# Mutations in a minibinder against a Camellia sinensis agglutinin domain-containing protein

The binder covers a patch of β-strands and adjoining loops on an agglutinin domain-containing protein from Camellia sinensis, where aromatic and aliphatic side chains lie among charged ones. It is an 88-residue minibinder that meets this surface mainly through its first helix and fourth strand.

Target sequence: MSSGVGETVLFKSVFTDKYVRPINKRTPPNDPKNERLLADGKGGTHMCLVKPHTGIDMFHIKSQETNKYWQVKSARDGWITADADANSDDGTLFDIEYFVAPVTTATAGTTTTVRLRHHYLQRYVCLCKDGDDLCLRALSDSIDKDSKDVFVCEKFQ

Starting binder sequence: QYTKHDAIVEQIVFRIAAIILSNPDIDPNGVLIVVIFDKDGDIYIYTLKLSADDDFVRIHVFKQIIKKDGKVTPLEDVRTYKFRKEKR

A model of the two together, with the target as the first chain:
Amino acid sequence: MSSGVGETVLFKSVFTDKYVRPINKRTPPNDPKNERLLADGKGGTHMCLVKPHTGIDMFHIKSQETNKYWQVKSARDGWITADADANSDDGTLFDIEYFVAPVTTATAGTTTTVRLRHHYLQRYVCLCKDGDDLCLRALSDSIDKDSKDVFVCEKFQ
Amino acid sequence: QYTKHDAIVEQIVFRIAAIILSNPDIDPNGVLIVVIFDKDGDIYIYTLKLSADDDFVRIHVFKQIIKKDGKVTPLEDVRTYKFRKEKR
Repeated sequence: MSSGVGETVLFKSVFTDKYVRPINKRTPPNDPKNERLLADGKGGTHMCLVKPHTGIDMFHIKSQETNKYWQVKSARDGWITADADANSDDGTLFDIEYFVAPVTTATAGTTTTVRLRHHYLQRYVCLCKDGDDLCLRALSDSIDKDSKDVFVCEKFQ
Repeated sequence: QYTKHDAIVEQIVFRIAAIILSNPDIDPNGVLIVVIFDKDGDIYIYTLKLSADDDFVRIHVFKQIIKKDGKVTPLEDVRTYKFRKEKR
């Protein structure tokens, strides 16, 4: 089973039309929002999709900038941070559900549209407002009617 | 490693999924084989296993390469694509 890095992507929120990026370290340095993922950027952080040792339709997501994995640290609040040093089967695994583009051969192989689901929690990755920020959160086992859980993956290779 | 050939097969997967999802009378179960002749003399053979349950259409992609020297690589599990069915 391959465990190497296969794809490098940018995630862009369909809801905001903005790219996903981690919050840069701010003051105070121990702010609980540090390392959360925002969907507010004109540009985004490249993310590596890492195939797990086991699992057919699952993957880990790793920030290329920091080499840290996306995770949910607390099931109670579901916020997603890009701060895990190691991949694990229960904290850093995500399912991918693909959308079928109607007829767009010109963009084939460079973009896909997806919903992401935290595998262990069985919750969709959704935009959720926290103050002025739109942060990624493993929120609900139901799809969002406003498509806050839909992302475009732009492939870089 | 995700390759140019993998990307071509992904495009084919999405087209097959579009046909199945748009045509509820089609049996979604089956096997399709995609053969790509690489300019370096290698032959890429992708096997696409199609299945469905009440919620999803799945296309499970396997890959095998016949090298130009005739050796055949082990069957590789590339990825399963999962497409949610819409309720109608």

All structures and binding effects described here are computed estimates that await experimental confirmation.

1. Q11F replaces a glutamine in the binder's first helix that rests against target A108. With this mutation in place, the binder is predicted to bind about as before. The phenylalanine meets the same alanine, which suggests that the ring finds little extra surface to bury. The starting design remains the running best.

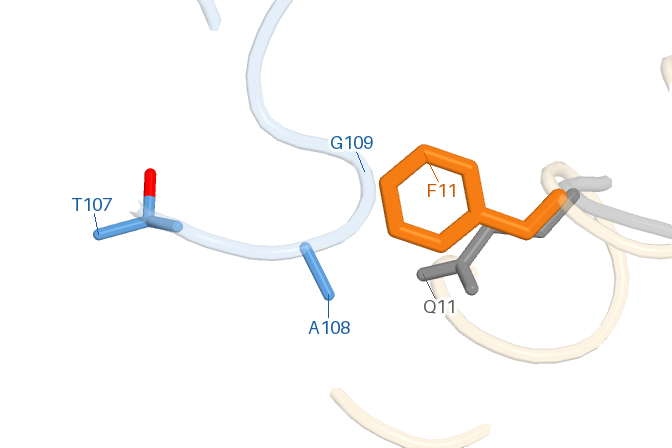
Q11F is shown with the old side chain in gray, the new one in orange, and target T107, A108 and G109 in blue. Dashes in these pictures mark polar contacts in a single prediction; the text counts only contacts that most of the models share.

2. A17E in the first helix and V78L in the fourth strand alter residues that only graze target V100 and K51, respectively. The result is modelled as a looser binder than the running best and is dropped. Both new side chains remain peripheral, but binder R79 loses its hydrogen bond to target Y98, and binder T80 and F83 lose contact with target I56 and V100. The strand may sit less well, though either mutation could be responsible.

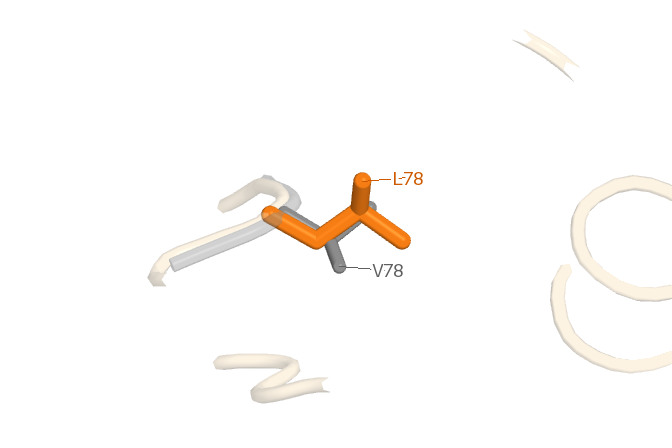
V78L is shown with the old binder laid onto the new pose and no target residue near enough to draw.

3. Y2W changes a loop residue lying against target E7, and F56Y changes a third-strand residue lying against target E97. The computed effect on binding is favorable, and the pair enters the running best. The tryptophan keeps the E7 contact, the tyrosine adds a hydrogen bond to E97, and binder A18 now meets target V100. A broader ring and a hydroxyl suited to a carboxylate could each help, but their contributions are not separated.

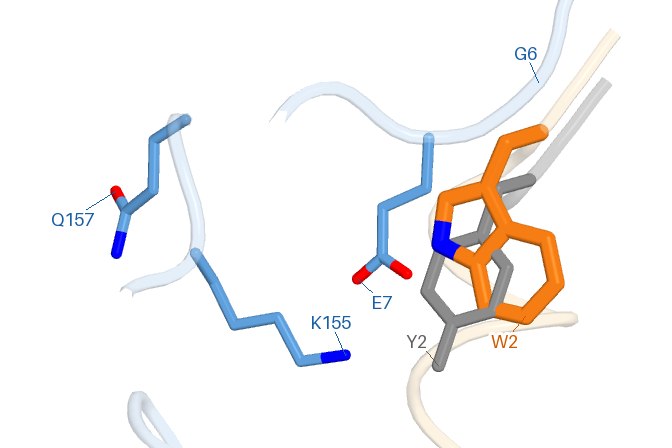
Y2W is shown with target G6, E7, K155 and Q157.

4. F14Y adds a hydroxyl to a first-helix ring nestled among target Y98, V100 and T112. Predicted engagement of the target wanes, so phenylalanine stays. The tyrosine forms a hydrogen bond to T112 but gives up the contacts with Y98 and V100. The polar bond apparently does not repay the lost hydrophobic packing.

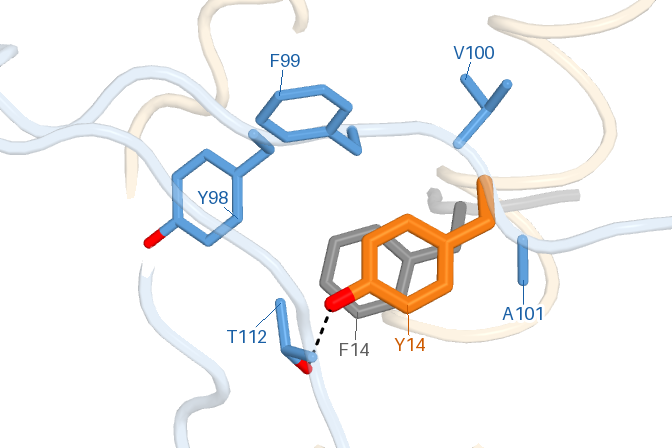
F14Y is shown with target Y98, F99, V100, A101 and T112.

5. E10R and Q11L alter neighbors in the first helix. Binder E10 forms a salt bridge with target K155 while lying near the like-charged E7, and binder Q11 hydrogen-bonds to the backbone of target G109. When both are applied, binding is expected to weaken greatly, and neither is kept. The arginine pairs with E7 but faces the positive K155, while the leucine touches G109 without a hydrogen bond. Either the reversed charge pairing or the lost bond could account for the decline.

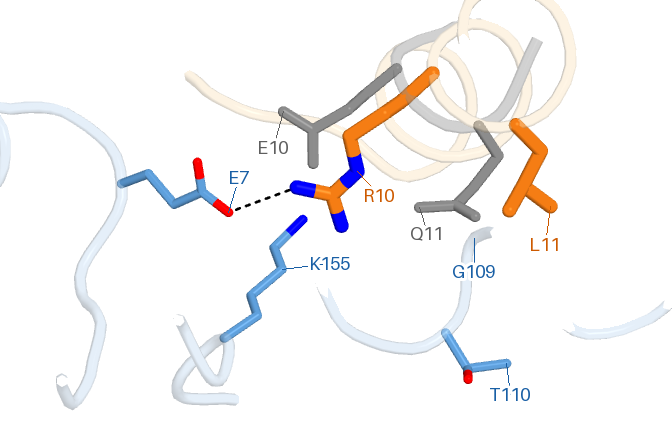
E10R and Q11L are shown with target E7, G109, T110 and K155.

6. Q1G removes the side chain of the binder's first residue, which only brushes target V5. The variant is predicted to bind about as tightly as before, and the running best is unchanged. Glycine is similarly marginal to the interface, so this side chain probably contributes little.

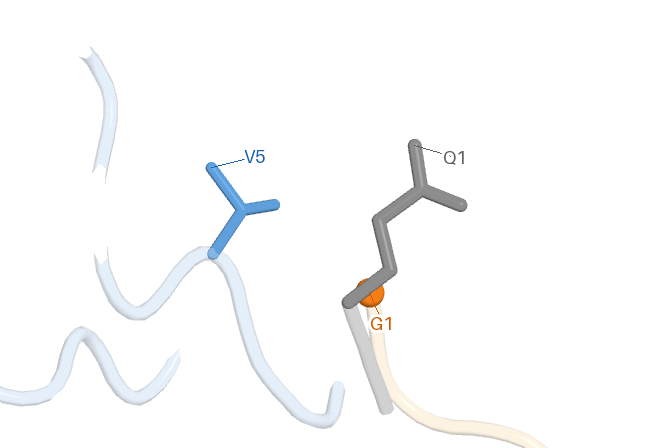
Q1G is shown with target V5.

7. Y81V replaces a fourth-strand tyrosine that leans on target Y98. The result is predicted to be a far looser binder than the running best and is discarded. The binder cannot be placed reliably on the target, so no new contacts can be described. Valine is probably too short to reproduce the fit of tyrosine against Y98.

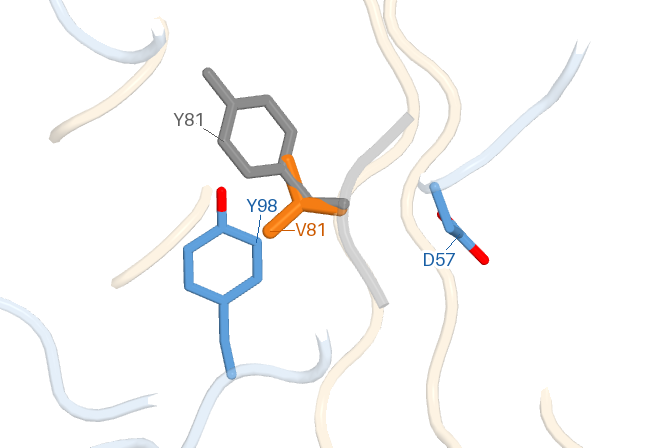
Y81V is shown with target D57 and Y98.

8. A17S changes the helix alanine that skims target V100, and K82R changes a fourth-strand lysine that forms a salt bridge with target D95 and pairs backbone to backbone with target Y98. The computed effect is strongly unfavorable, and both mutations are dropped. The arginine nevertheless keeps the backbone bond and bridges to both D57 and D95 of the target, while the serine stays peripheral. The contacts do not explain the loss, and neither mutation is isolated.

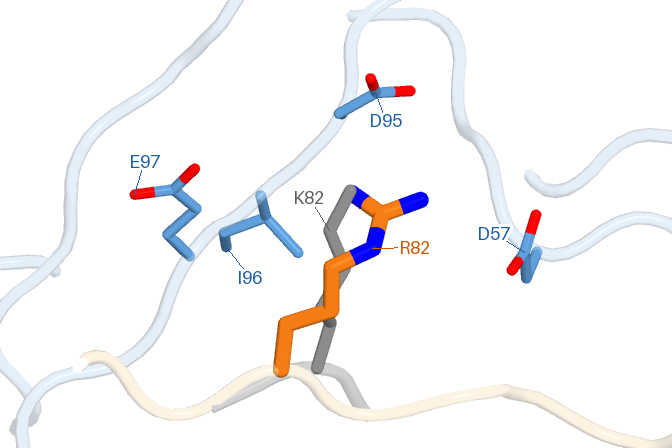
K82R is shown with target D57, D95, I96 and E97.

9. K82E reverses the charge of the same lysine, the partner of target D95. Modelled engagement falls sharply, and lysine is retained. No dependable arrangement of the complex emerges. The likely cause is that a carboxylate near target D57 and D95 replaces attraction with repulsion.

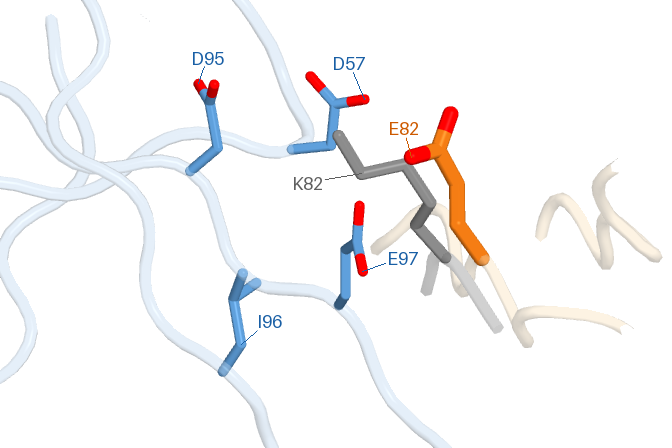
K82E is shown with target D57, D95, I96 and E97.

10. H60I alters a third-strand histidine in glancing contact with target I56, and Y81N replaces the tyrosine beside target Y98. With both applied, binding is expected to weaken severely, and the pair is rejected. The binder's position on the target is again uncertain. Loss of the tyrosine could suffice, given trial 7, although a contribution from H60I cannot be excluded.

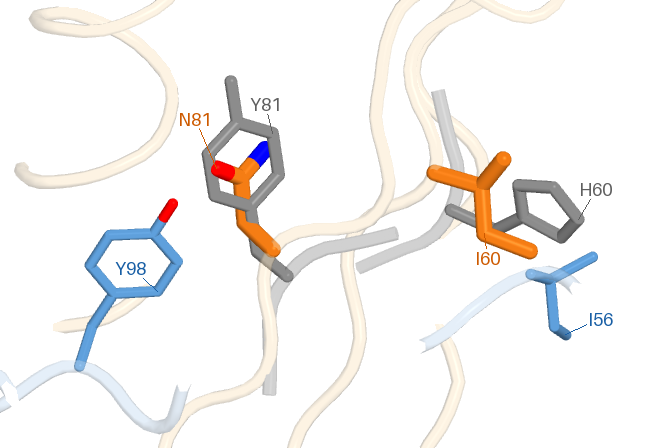
Y81N and H60I are shown with target I56 and Y98.

11. R84L replaces a fourth-strand arginine that forms a salt bridge with target E97 and a hydrogen bond to target Y124, close to the target's positive R117. The variant is predicted to bind more loosely, so arginine stays. Leucine makes only faint contact with target E97 and Y98. The arginine's polar interactions seem to outweigh any repulsion from R117.

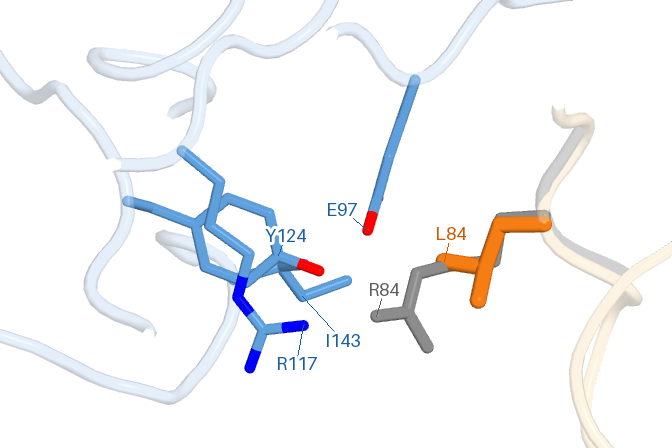
R84L is shown with target E97, R117, Y124 and I143.

12. F83V shrinks a fourth-strand residue that spans target Y98 and V100. The result is modelled as a looser binder than the running best and is not kept. Valine holds V100 but no longer reaches Y98, and binder Q11 and A18 lose their packing against target G109 and V100. The ring probably fills out a hydrophobic cluster that also helps seat the helix.

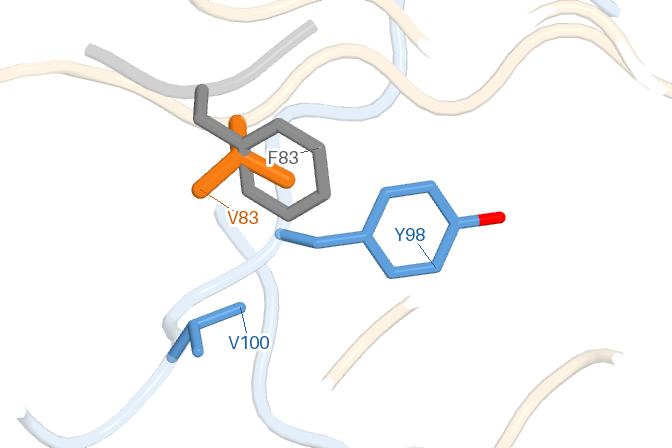
F83V is shown with target Y98 and V100.

13. R15A truncates a first-helix arginine that scarcely reaches target V103. The computed effect on binding is favorable, and the mutation joins the running best. Alanine makes no persistent contact with the target, so the contacts do not explain the gain. One possibility is that a long, charged side chain without a partner is a burden at the rim of the interface.

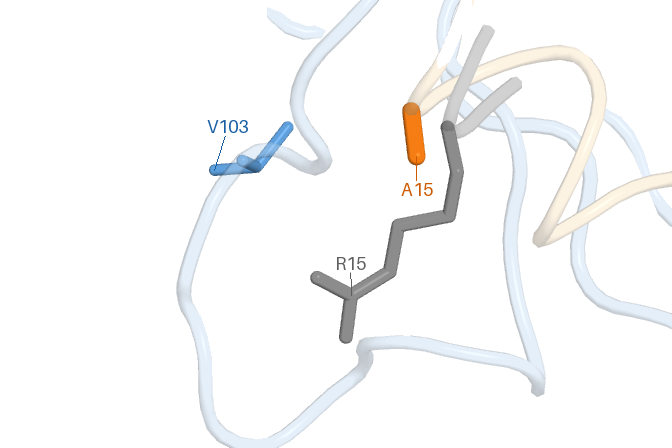
R15A is shown with target V103.

14. F14A removes the first-helix ring that now lies against target Y98 and T112. Predicted engagement declines, and the mutation is set aside. Alanine retains only a light touch on target V100. Together with trial 4, this suggests that the site prefers a side chain that is both large and nonpolar.

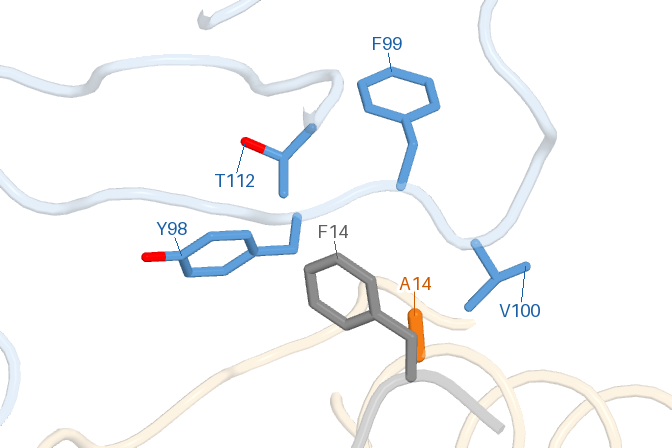
F14A is shown with target Y98, F99, V100 and T112.

15. R79L replaces a fourth-strand arginine that forms a salt bridge with target E7, rests on target F59 and hydrogen-bonds to target Y98. When it is applied, binding is expected to strengthen, and the variant becomes the running best. Leucine settles against Y98, while binder W2 reaches target K155, binder E10 hydrogen-bonds to target T112, and binder F14 regains target V100. A compact nonpolar residue may let the surrounding interface fit more closely, more than repaying the lost polar bonds.

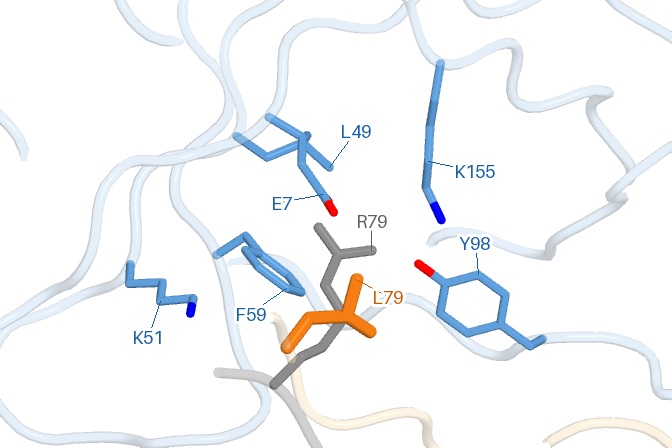
R79L is shown with target E7, L49, K51, F59, Y98 and K155.

16. W2D replaces the loop tryptophan that lies across target E7 and K155. The variant is predicted to bind far more loosely, and tryptophan is retained. Aspartate finds no stable partner, and binder E10, F14 and L79 lose their respective contacts with target T112, V100 and Y98. An aromatic residue here may brace this end of the interface, whereas aspartate offers little surface and could be repelled by E7.

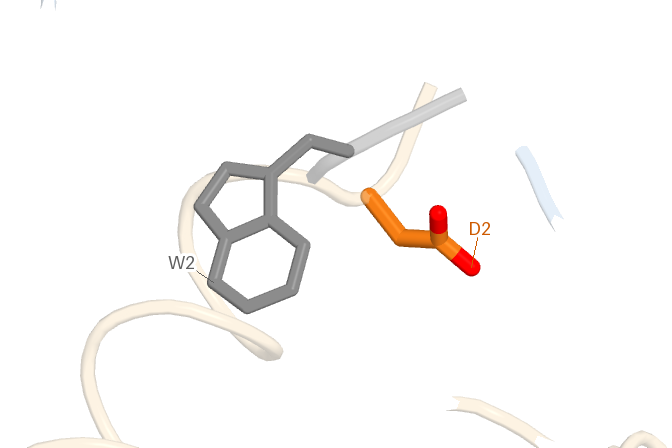
W2D is shown with the old binder laid onto the new pose and no target residue near enough to draw.

17. K82R and F83Y alter adjacent fourth-strand residues. The lysine now bridges target D57 and D95 and hydrogen-bonds to the D57 backbone, while the phenylalanine covers target Y98, F99 and V100. The result is modelled as a much looser binder than the running best and is dropped. The salt bridges and ring contacts survive, but position 82 loses its hydrogen bond and packing with D57, and binder L79 parts from Y98. As in trial 8, arginine may fit less well than lysine, but it is never tested alone, and the added hydroxyl may also be costly.

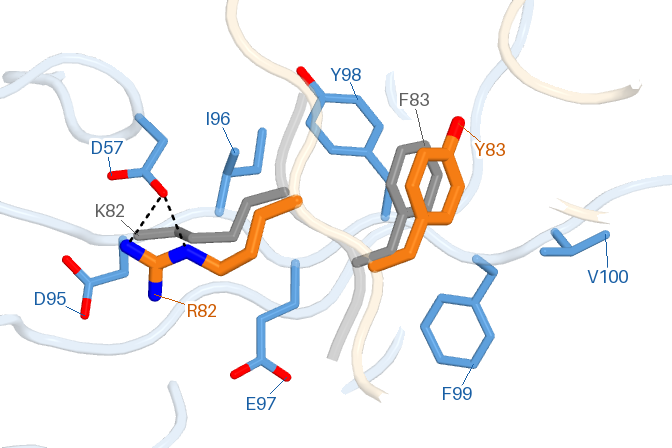
K82R and F83Y are shown with target D57 and the stretch from D95 to V100.

18. T80S removes a methyl group from a fourth-strand threonine that touches target D57 and hydrogen-bonds to the backbone of target I56, and Y81F removes the hydroxyl from the ring beside target Y98. The computed effect is strongly unfavorable, and neither is kept. Serine preserves the hydrogen bond but shifts its packing to I56, and phenylalanine still meets Y98. In the binder's helix, E10 loses its bond to target T112, and F14 and A18 lose target V100. Small changes in the strand may therefore displace the helix, though the responsible mutation is not identified.

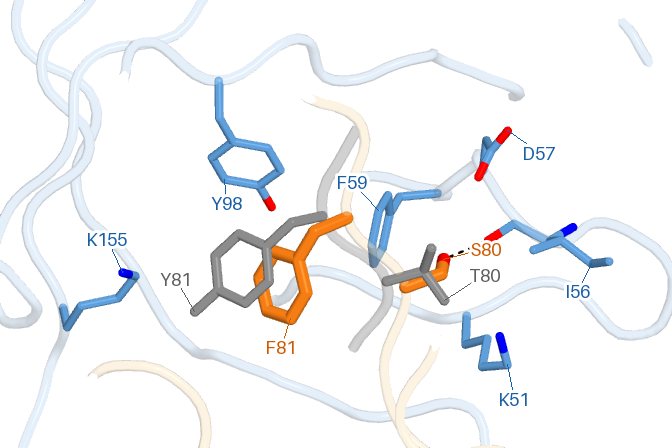
T80S and Y81F are shown with target K51, I56, D57, F59, Y98 and K155.

The best design overall is that of trial 15, which carries Y2W, R15A, F56Y and R79L. It is predicted to bind far better than the starting design, and its interface is modelled with confidence.

Final binder sequence: QWTKHDAIVEQIVFAIAAIILSNPDIDPNGVLIVVIFDKDGDIYIYTLKLSADDDYVRIHVFKQIIKKDGKVTPLEDVLTYKFRKEKR

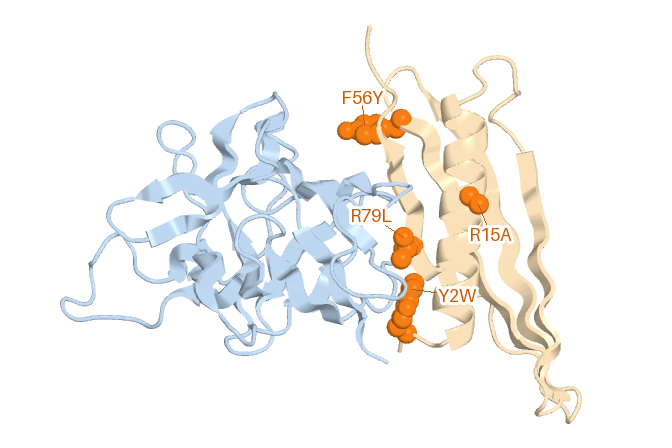
The final complex is shown with the target in pale blue, the binder in pale orange, and the side chains that differ from the start as orange spheres.

The predictions favor a binder that pairs its fourth strand with the backbone of target Y98 and surrounds the target's Y98 and V100 side chains with hydrophobic groups. Binder F14, L79, Y81 and F83 form this core. Phenylalanine is preferred to both tyrosine and alanine at position 14, leucine to arginine at 79, and the original aromatic rings to valine at 81 and 83.

Around the core, the predictions favor lysine at binder position 82 for target D57 and D95, arginine at 84 for target E97 and Y124, a large aromatic residue at 2 against target E7 and K155, and alanine over arginine at 15. Binder E10, Y56 and T80 supply polar contacts, although their support comes only from paired mutations. The changes to avoid are shrinking the core rings, placing acidic residues at binder positions 2 or 82, and removing the polar contacts at 84. Conservative substitutions across binder positions 80 to 83 also warrant caution, and an added salt bridge or hydrogen bond does not by itself mean tighter predicted binding.